Side chains at the interface of a minibinder and an Actinomycetes transcriptional regulator

The target, a transcriptional regulator from Actinomycetes (possibly one domain of it): MRVALLAQAAAREHSSGVVESIEAELTRDAATLLAVAADPVRLTLLNRLAASGTRCVCDLQLDPPIPANLLSYHLRMLREAGLVTTARRGRWVDYTLAEDALERLHAALPVAAATRAECGSCR

The starting design, a minibinder of 67 residues: MRSRKELYEELKRLWNELMEKSSDYNEENSGLYANIKLYIEFVKDGEDITNEEMEEQIEFMRELLAQ

Here is the predicted structure of the unmutated complex.
Amino acid sequence: MRVALLAQAAAREHSSGVVESIEAELTRDAATLLAVAADPVRLTLLNRLAASGTRCVCDLQLDPPIPANLLSYHLRMLREAGLVTTARRGRWVDYTLAEDALERLHAALPVAAATRAECGSCR
Amino acid sequence: MRSRKELYEELKRLWNELMEKSSDYNEENSGLYANIKLYIEFVKDGEDITNEEMEEQIEFMRELLAQ
């Protein structure tokens, strides 16, 4: 079922260059995610959430404090990238590290491959 | 009987007034103000916030401005 319908729809074009295009897309997505995390303010926020779980915005302010619009901007970028989740508690907004945030960040980094075999890397 | 759109516009207006009064950085309240901004983003994004809750937020912001 899966093979017949997919072959009918698009498989003819994919065999000619899809691998290279998919690799470029995955690299862009990984670079985008890493760029969101790479900012010193955003990395600080991520570290605090990883260490302590859910926090109100008031408890996420840096020391020394940054302007409110800047703090809210950084938190929105983290939320739009899916690295944090939010929950409303009345007028308060609480932030939590997304369950898969660290997995996604680690998956965006290069992976060492040289240790799989004793002479796998001799070429 | 203000509509959700009118309440959202009032929230934005009050936010701009708060930022004008604190145009110099106000570290004592910066976390509170960041929370208010994010609350307004929730309203913009269509989160399940009732008109009554928005009215309460508006009153809270007016009290802050009166200080």

The site on the target combines a helical surface, including Ala68, Leu71, Ser72, Leu75, Arg76 and Arg79, with strands carrying Thr86, Arg88, Trp92, Val93 and Tyr95. The target's Val57, Gln61, Pro65 and Arg91 also take part. The binder lays its second helix across this surface, with further contacts from its loops and its other two helices. Hydrophobic side chains meet the target's valines and leucines, while acidic ones pair with its arginines.

All structures here are computed, and the effect of each edit is inferred from how a prediction rates the interface, with nothing measured. Each mutant carries one edit to the binder and is compared with the best design so far.

Mutant 1. Changing alanine 34 to glutamine reduces predicted binding. Ala34, in the second helix, rests against the target's Ala68 and Leu71, and with glutamine there the complex can no longer be modelled with confidence. The likely reason is space: a methyl group fits where two helices approach closely, whereas a longer, polar side chain needs both room and a hydrogen-bonding partner. Alanine stays.

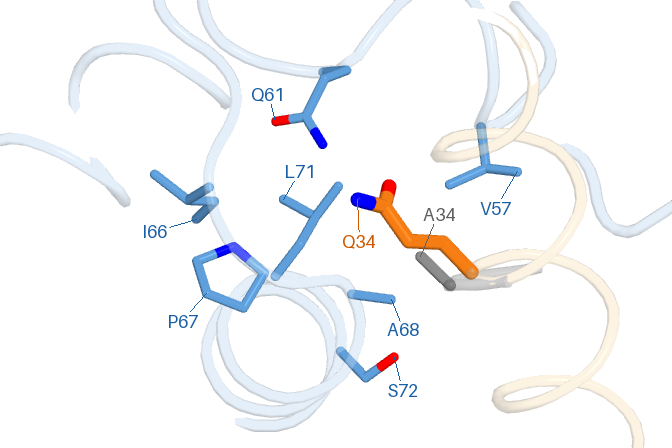
Alanine 34 to glutamine near the target's Ala68 and Leu71, with the old side chain in gray, the new one in orange and target residues in blue. Here and below, any dashes link polar atoms that lie close in one sampled model; some don't hold up in repeat predictions, and the text doesn't count them.

Mutant 2. With phenylalanine 42 to arginine, predicted binding is reduced. The ring of Phe42, farther along the second helix, lies on the target's Thr86, Arg88 and Val93. The mutant yields no reliable arrangement of the two chains. Arginine probably suits this spot poorly because it gives up a flat hydrophobic face and brings positive charge to a surface already rich in it. The edit is dropped.

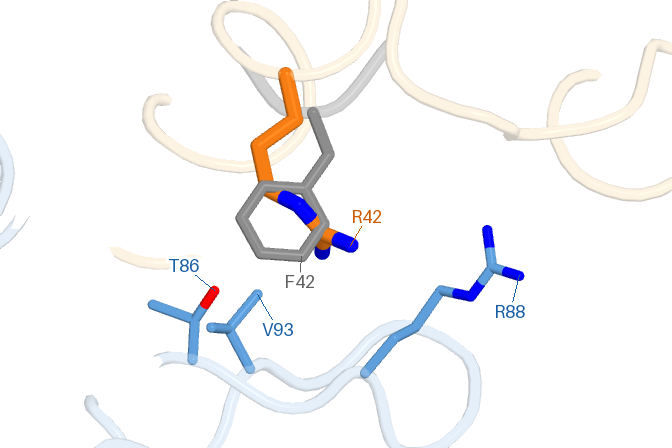
Phenylalanine 42 to arginine, with the target's Thr86, Arg88 and Val93.

Mutant 3. The edit glutamate 27 to aspartate leaves predicted binding essentially unchanged. This residue lies in the loop before the second helix, and both acids touch the target's Pro65. Elsewhere, the binder's Trp15 loses contact with the target's Asn69. Proline offers no charged partner, so the exact reach of the carboxylate may matter little. The starting design remains the best design so far.

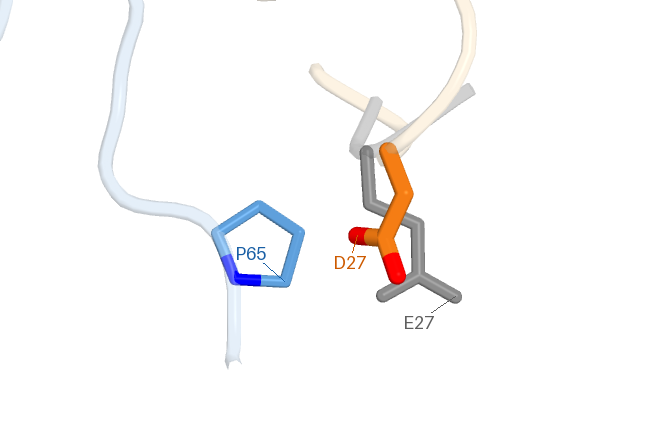
Glutamate 27 to aspartate beside the target's Pro65.

Mutant 4. Leucine 38 to tryptophan lowers predicted binding. Leu38 projects from the middle of the second helix into a largely hydrophobic hollow formed by the target's Val57, Ser72, Leu75 and Tyr95. With tryptophan, the placement of the binder becomes uncertain. A rigid double ring is probably too large for the hollow, a reminder that hydrophobic character helps only when the shape fits. The edit is not kept.

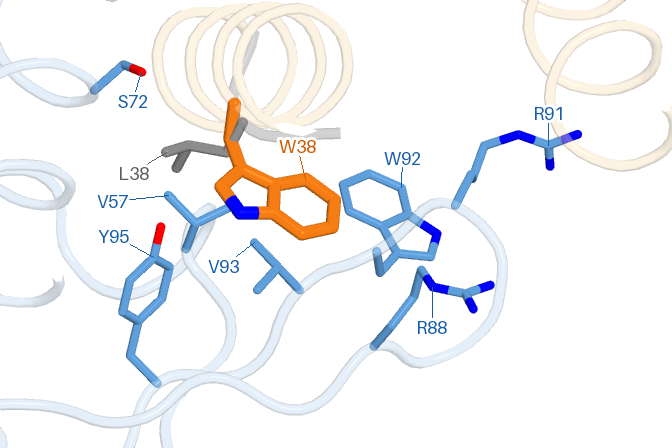
Leucine 38 to tryptophan among the target's Val57, Ser72, Val93 and Tyr95.

Mutant 5. Changing asparagine 35 to phenylalanine reduces predicted binding sharply. Asn35, in the second helix, sits against the target's Val57 and Trp92 and hydrogen bonds to the backbone of the target's Arg91 and Val93. No dependable model of the mutant complex emerges. An asparagine amide can both donate and accept hydrogen bonds, which suits the edge of a strand. Phenylalanine can replace neither bond and would presumably cover those backbone groups without satisfying them. Asparagine stays.

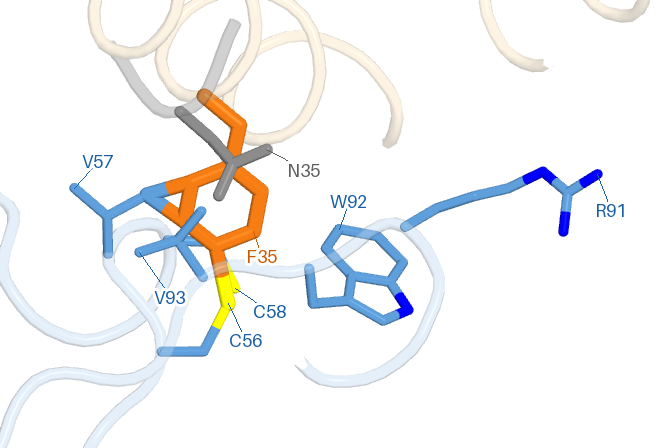
Asparagine 35 to phenylalanine, with the target's Val57, Arg91, Trp92 and Val93.

Mutant 6. With leucine 32 to isoleucine, predicted binding is improved. Both side chains, near the start of the second helix, lie against the target's Trp92, and the binder's Phe42 now also reaches the target's Arg79. Moving the branch closer to the backbone may give a better fit to the indole ring or shift the helix a little, though the contacts do not settle the cause. This mutant becomes the best design so far, and Ile32 is carried forward.

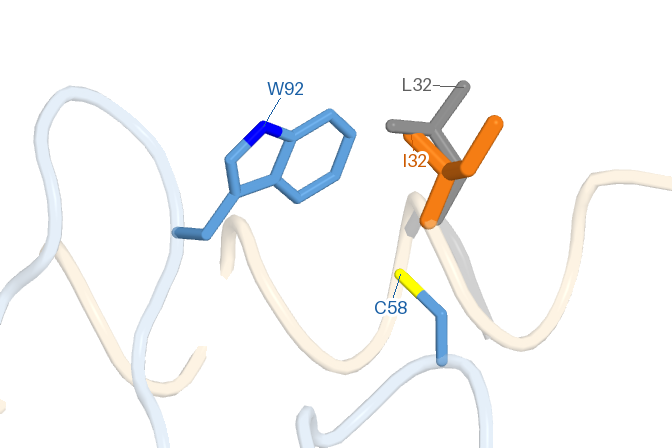
Leucine 32 to isoleucine near the target's Cys58 and Trp92.

Mutant 7. Predicted binding falls steeply with asparagine 35 to isoleucine. As with phenylalanine, the chains cannot be confidently placed together. Isoleucine is much closer to asparagine in size, so bulk alone is an unlikely explanation. Both replacements lack a polar group to bond with the backbone of the target's Arg91 and Val93, which suggests that those bonds anchor the helix. The edit is discarded.

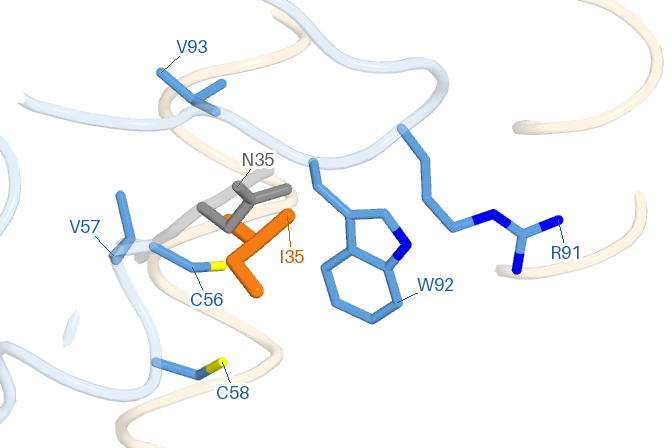
Asparagine 35 to isoleucine, with the target's Val57, Arg91, Trp92 and Val93.

Mutant 8. The edit glycine 31 to serine reduces predicted binding. Gly31, early in the second helix, only grazes the target's Val57, Cys58 and Gln61, while serine presses against Cys58. An added contact is not necessarily a benefit. Having no side chain may be what lets the helix approach so closely here, and even serine could hold it away. Glycine is retained.

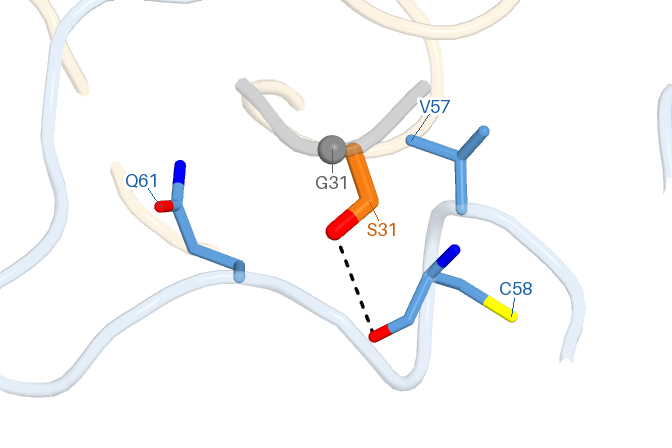
Glycine 31 to serine facing the target's Val57, Cys58 and Gln61.

Mutant 9. Phenylalanine 42 to tyrosine gives reduced predicted binding. In the best design so far, Phe42 contacts the target's Arg79 and Thr86. Tyrosine keeps Thr86, adds a hydrogen bond to it and touches Val93, but leaves Arg79. The new bond may not repay the cost of taking a hydroxyl out of water and repositioning the ring. Like arginine, tyrosine adds polarity where a plain hydrocarbon seems preferred, and it is not kept.

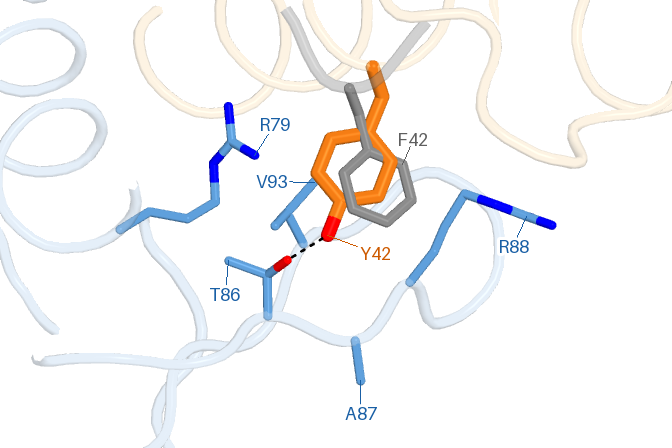
Phenylalanine 42 to tyrosine, with the target's Arg79, Thr86, Arg88 and Val93.

Mutant 10. Changing glutamate 53 to tyrosine greatly reduces predicted binding. Glu53, in the third helix, forms a salt bridge with the target's Arg88, and the mutant has no trustworthy bound model. The edit removes a charge and introduces a bulky ring at the same time. Either could disturb the surroundings of Arg88, and this mutant alone cannot separate them. Glutamate stays.

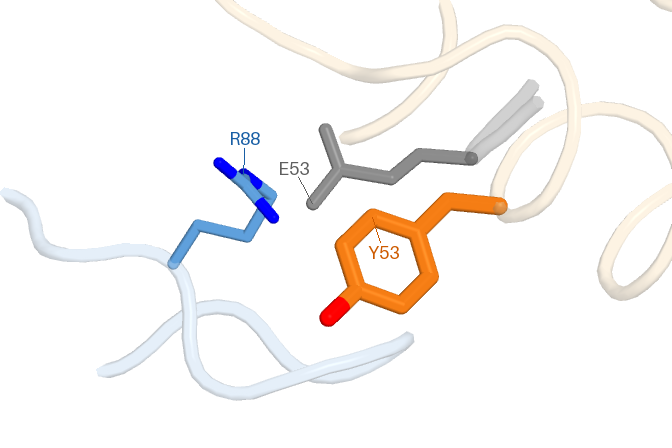
Glutamate 53 to tyrosine beside the target's Arg88.

Mutant 11. With leucine 38 to isoleucine, predicted binding is greatly improved. Isoleucine keeps the contacts with the target's Val57, Ser72, Leu75 and Tyr95 and adds Val93. Around it, the binder's Glu41 gains a hydrogen bond to the target's Ser72, and the binder's Asp45 trades a salt bridge with the target's Arg79 for one with Arg76. The binder's Ser30 loses its hydrogen bond to the target's Gln61 but touches Pro65, and the binder's Tyr39 leaves the target's Arg88. Since the volume is the same, the gain probably comes from shape, with isoleucine seating the helix better in a hollow that seemed too small for tryptophan. Ile38 joins Ile32 in the best design so far.

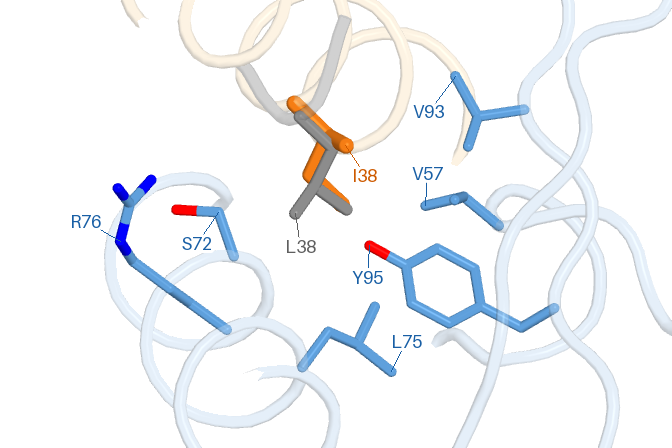
Leucine 38 to isoleucine among the target's Val57, Ser72, Leu75, Val93 and Tyr95.

Mutant 12. Predicted binding holds steady with arginine 13 to lysine. Neither side chain at this position in the first helix makes a lasting contact with the target, although the binder's Tyr39 regains the target's Arg88. Exchanging one positive residue for another away from the interface would be expected to do little. The edit is not carried forward.

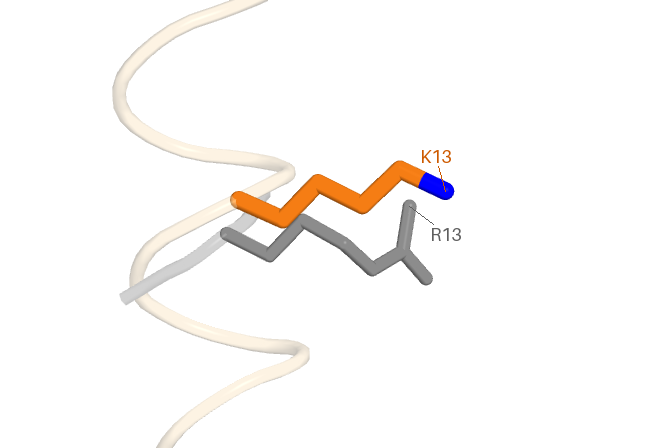
Arginine 13 to lysine, with no target residue close enough to be drawn.

Mutant 13. The edit lysine 37 to tyrosine improves predicted binding. Lys37, in the second helix, only brushes the target's Ala68, Asn69 and Ser72, whereas tyrosine lies firmly against all three. The binder's Tyr39 also gains the target's Val93, while the binder's Ala34 loses the target's Leu71. A broad, rigid ring probably covers this patch of small, uncharged residues better than a flexible, charged chain does. Tyr37 is kept with both isoleucines, giving a new best design so far.

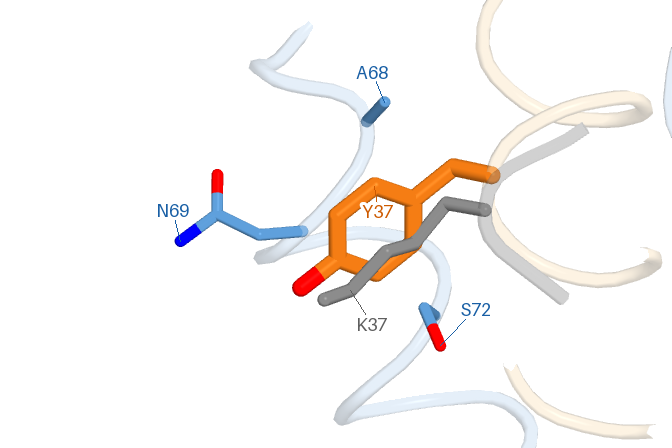
Lysine 37 to tyrosine against the target's Ala68, Asn69 and Ser72.

Mutant 14. Glutamate 27 to arginine leaves predicted binding about the same. Glutamate touches the target's Pro65, while arginine finds no steady partner. That the charge can be reversed and the contact lost with so little effect suggests that this loop side chain contributes little. Glutamate remains.

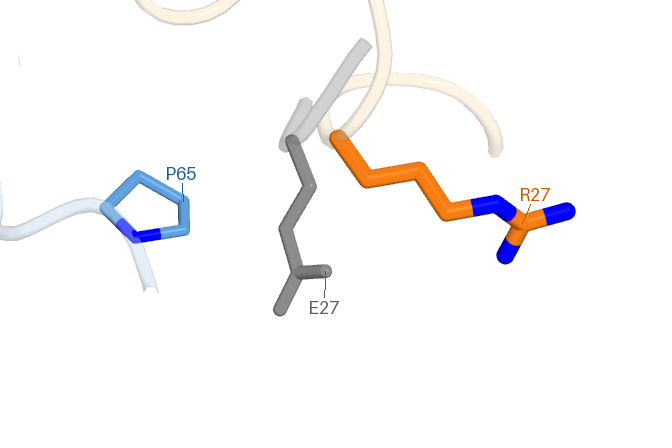
Glutamate 27 to arginine near the target's Pro65.

Mutant 15. With glutamate 27 to alanine, predicted binding is effectively unchanged. The methyl group only just reaches the target's Pro65. A shorter acid, a long base and a small neutral residue have all behaved alike, so the position appears to tolerate a range of sizes and charges. The best design so far stands.

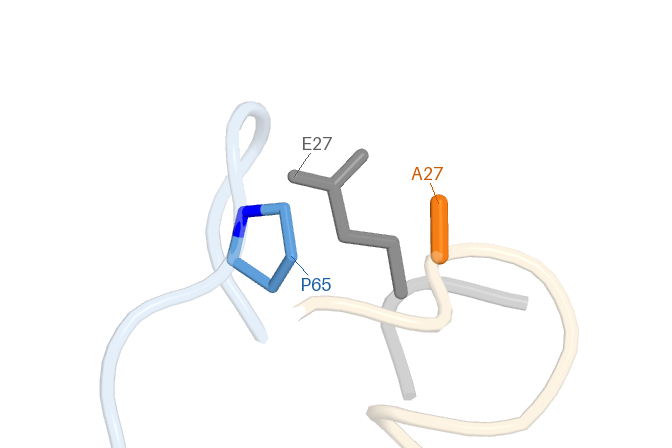
Glutamate 27 to alanine near the target's Pro65.

Mutant 16. Phenylalanine 42 to arginine, now made alongside the three retained edits, again reduces predicted binding. Phe42 contacts the target's Arg79, Thr86 and Val93. This time the arginine can be placed: it hydrogen bonds to Thr86 and touches Val93, but its charge sits close to that of the target's Arg88. The binder's Tyr39 gains contact with Arg88, while its Ile32 leaves the target's Trp92 and its Glu47 loses a salt bridge with the target's Arg79. Repulsion plausibly adds to the cost of losing the ring, and, as with tyrosine, a bond to Thr86 does not compensate. Phenylalanine stays.

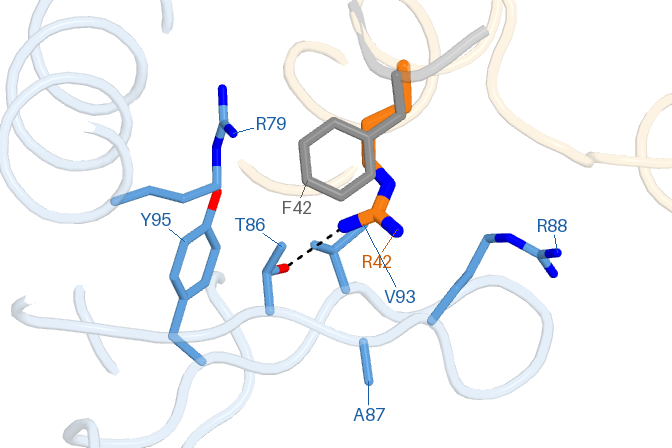
Phenylalanine 42 to arginine, with the target's Arg79, Thr86, Arg88 and Val93.

Mutant 17. Changing glutamate 53 to glutamine makes no clear difference to predicted binding. The salt bridge with the target's Arg88 gives way to a faint contact. Glutamine removes the charge while preserving size and polarity, so the bridge seems dispensable in this design. The large loss with tyrosine therefore more likely reflects bulk or shape, though that edit was made in an earlier design. Glutamate is retained.

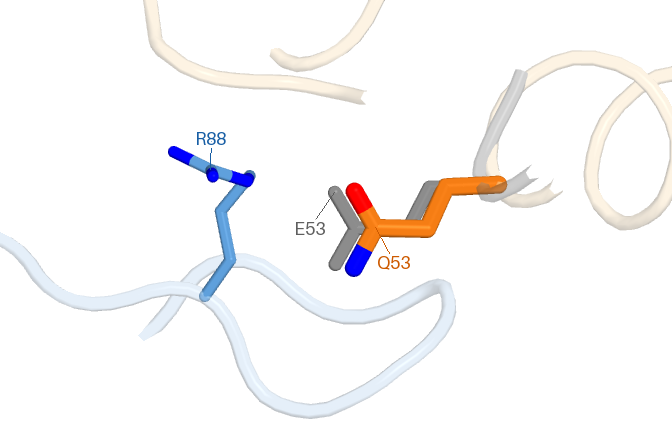
Glutamate 53 to glutamine beside the target's Arg88.

Mutant 18. Predicted binding is reduced by asparagine 35 to glutamate. Glutamate still lies against the target's Val57 and Trp92 and bonds to the backbone of Val93. It gains backbone bonds to the target's Val57 and Cys58 but loses the one to Arg91. The binder's Tyr39, Gln57 and Phe60 also lose their contacts with the target's Val93, Arg91 and Trp92, respectively. A carboxylate is longer-reaching here, charged and unable to donate a hydrogen bond, so it probably cannot reproduce the amide's fit. Keeping some backbone bonds may explain why the loss is smaller than with the hydrophobic replacements. Asparagine stays.

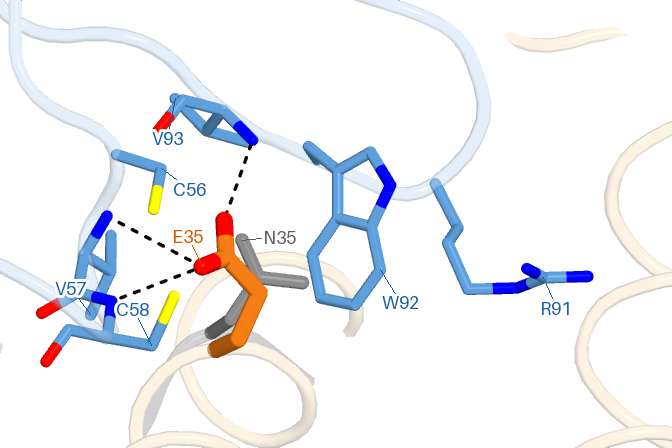
Asparagine 35 to glutamate, with the target's Val57, Cys58, Arg91, Trp92 and Val93.

Mutant 19. The edit tryptophan 15 to phenylalanine leaves predicted binding much as it was. Trp15 reaches from the first helix to the target's Ala68, and the smaller ring makes no persistent contact with the target. This peripheral contact appears to add little, and the edit is not adopted.

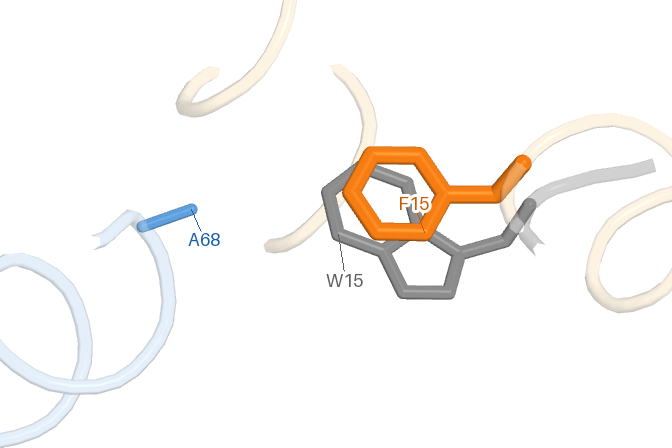
Tryptophan 15 to phenylalanine near the target's Ala68.

The best design overall is mutant 13, which combines leucine 32 to isoleucine, leucine 38 to isoleucine and lysine 37 to tyrosine. Its interface is modelled with confidence, and its predicted binding is greatly improved over the start.

The final sequence: MRSRKELYEELKRLWNELMEKSSDYNEENSGIYANIYIYIEFVKDGEDITNEEMEEQIEFMRELLAQ

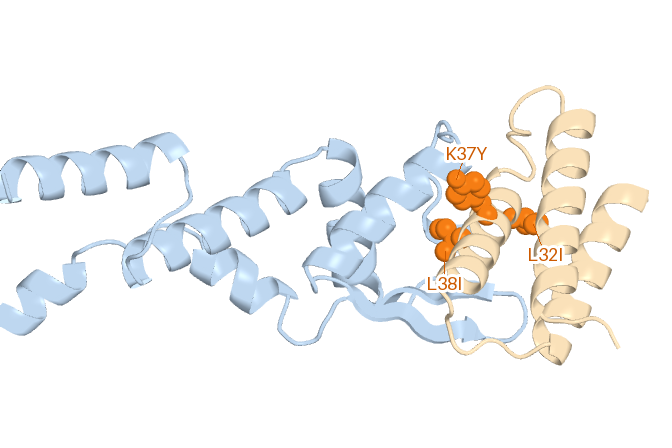
The whole final complex, with the target in pale blue, the binder in pale orange and the side chains that differ from the start as orange spheres.

For this target, the predictions favor a closely fitted second helix on the binder. At position 35 they favor asparagine, whose amide bonds to the backbone of the target's Arg91 and Val93. At position 38 they favor isoleucine, against the target's Val57, Ser72 and Val93, and at position 32 isoleucine again, against the target's Trp92. Rings suit two places: tyrosine at 37, over the target's Ala68, Asn69 and Ser72, and phenylalanine at 42, among the target's Arg79, Thr86 and Val93. Positions 31 and 34 appear to need very small residues, with glycine and alanine preferred to the larger ones tried.

Around this core, the binder's Glu41, Asp45, Glu47 and Glu53 pair with the target's Arg76, Arg79 and Arg88 in the model. Only Glu53 was varied, and a neutral polar residue of similar size does about as well there. Binder positions 13, 15 and 27 tolerate the changes tried. The predictions argue against added bulk at 31, 34, 38 and 53, hydrophobic or acidic replacements at 35, and a hydroxyl or positive charge at 42.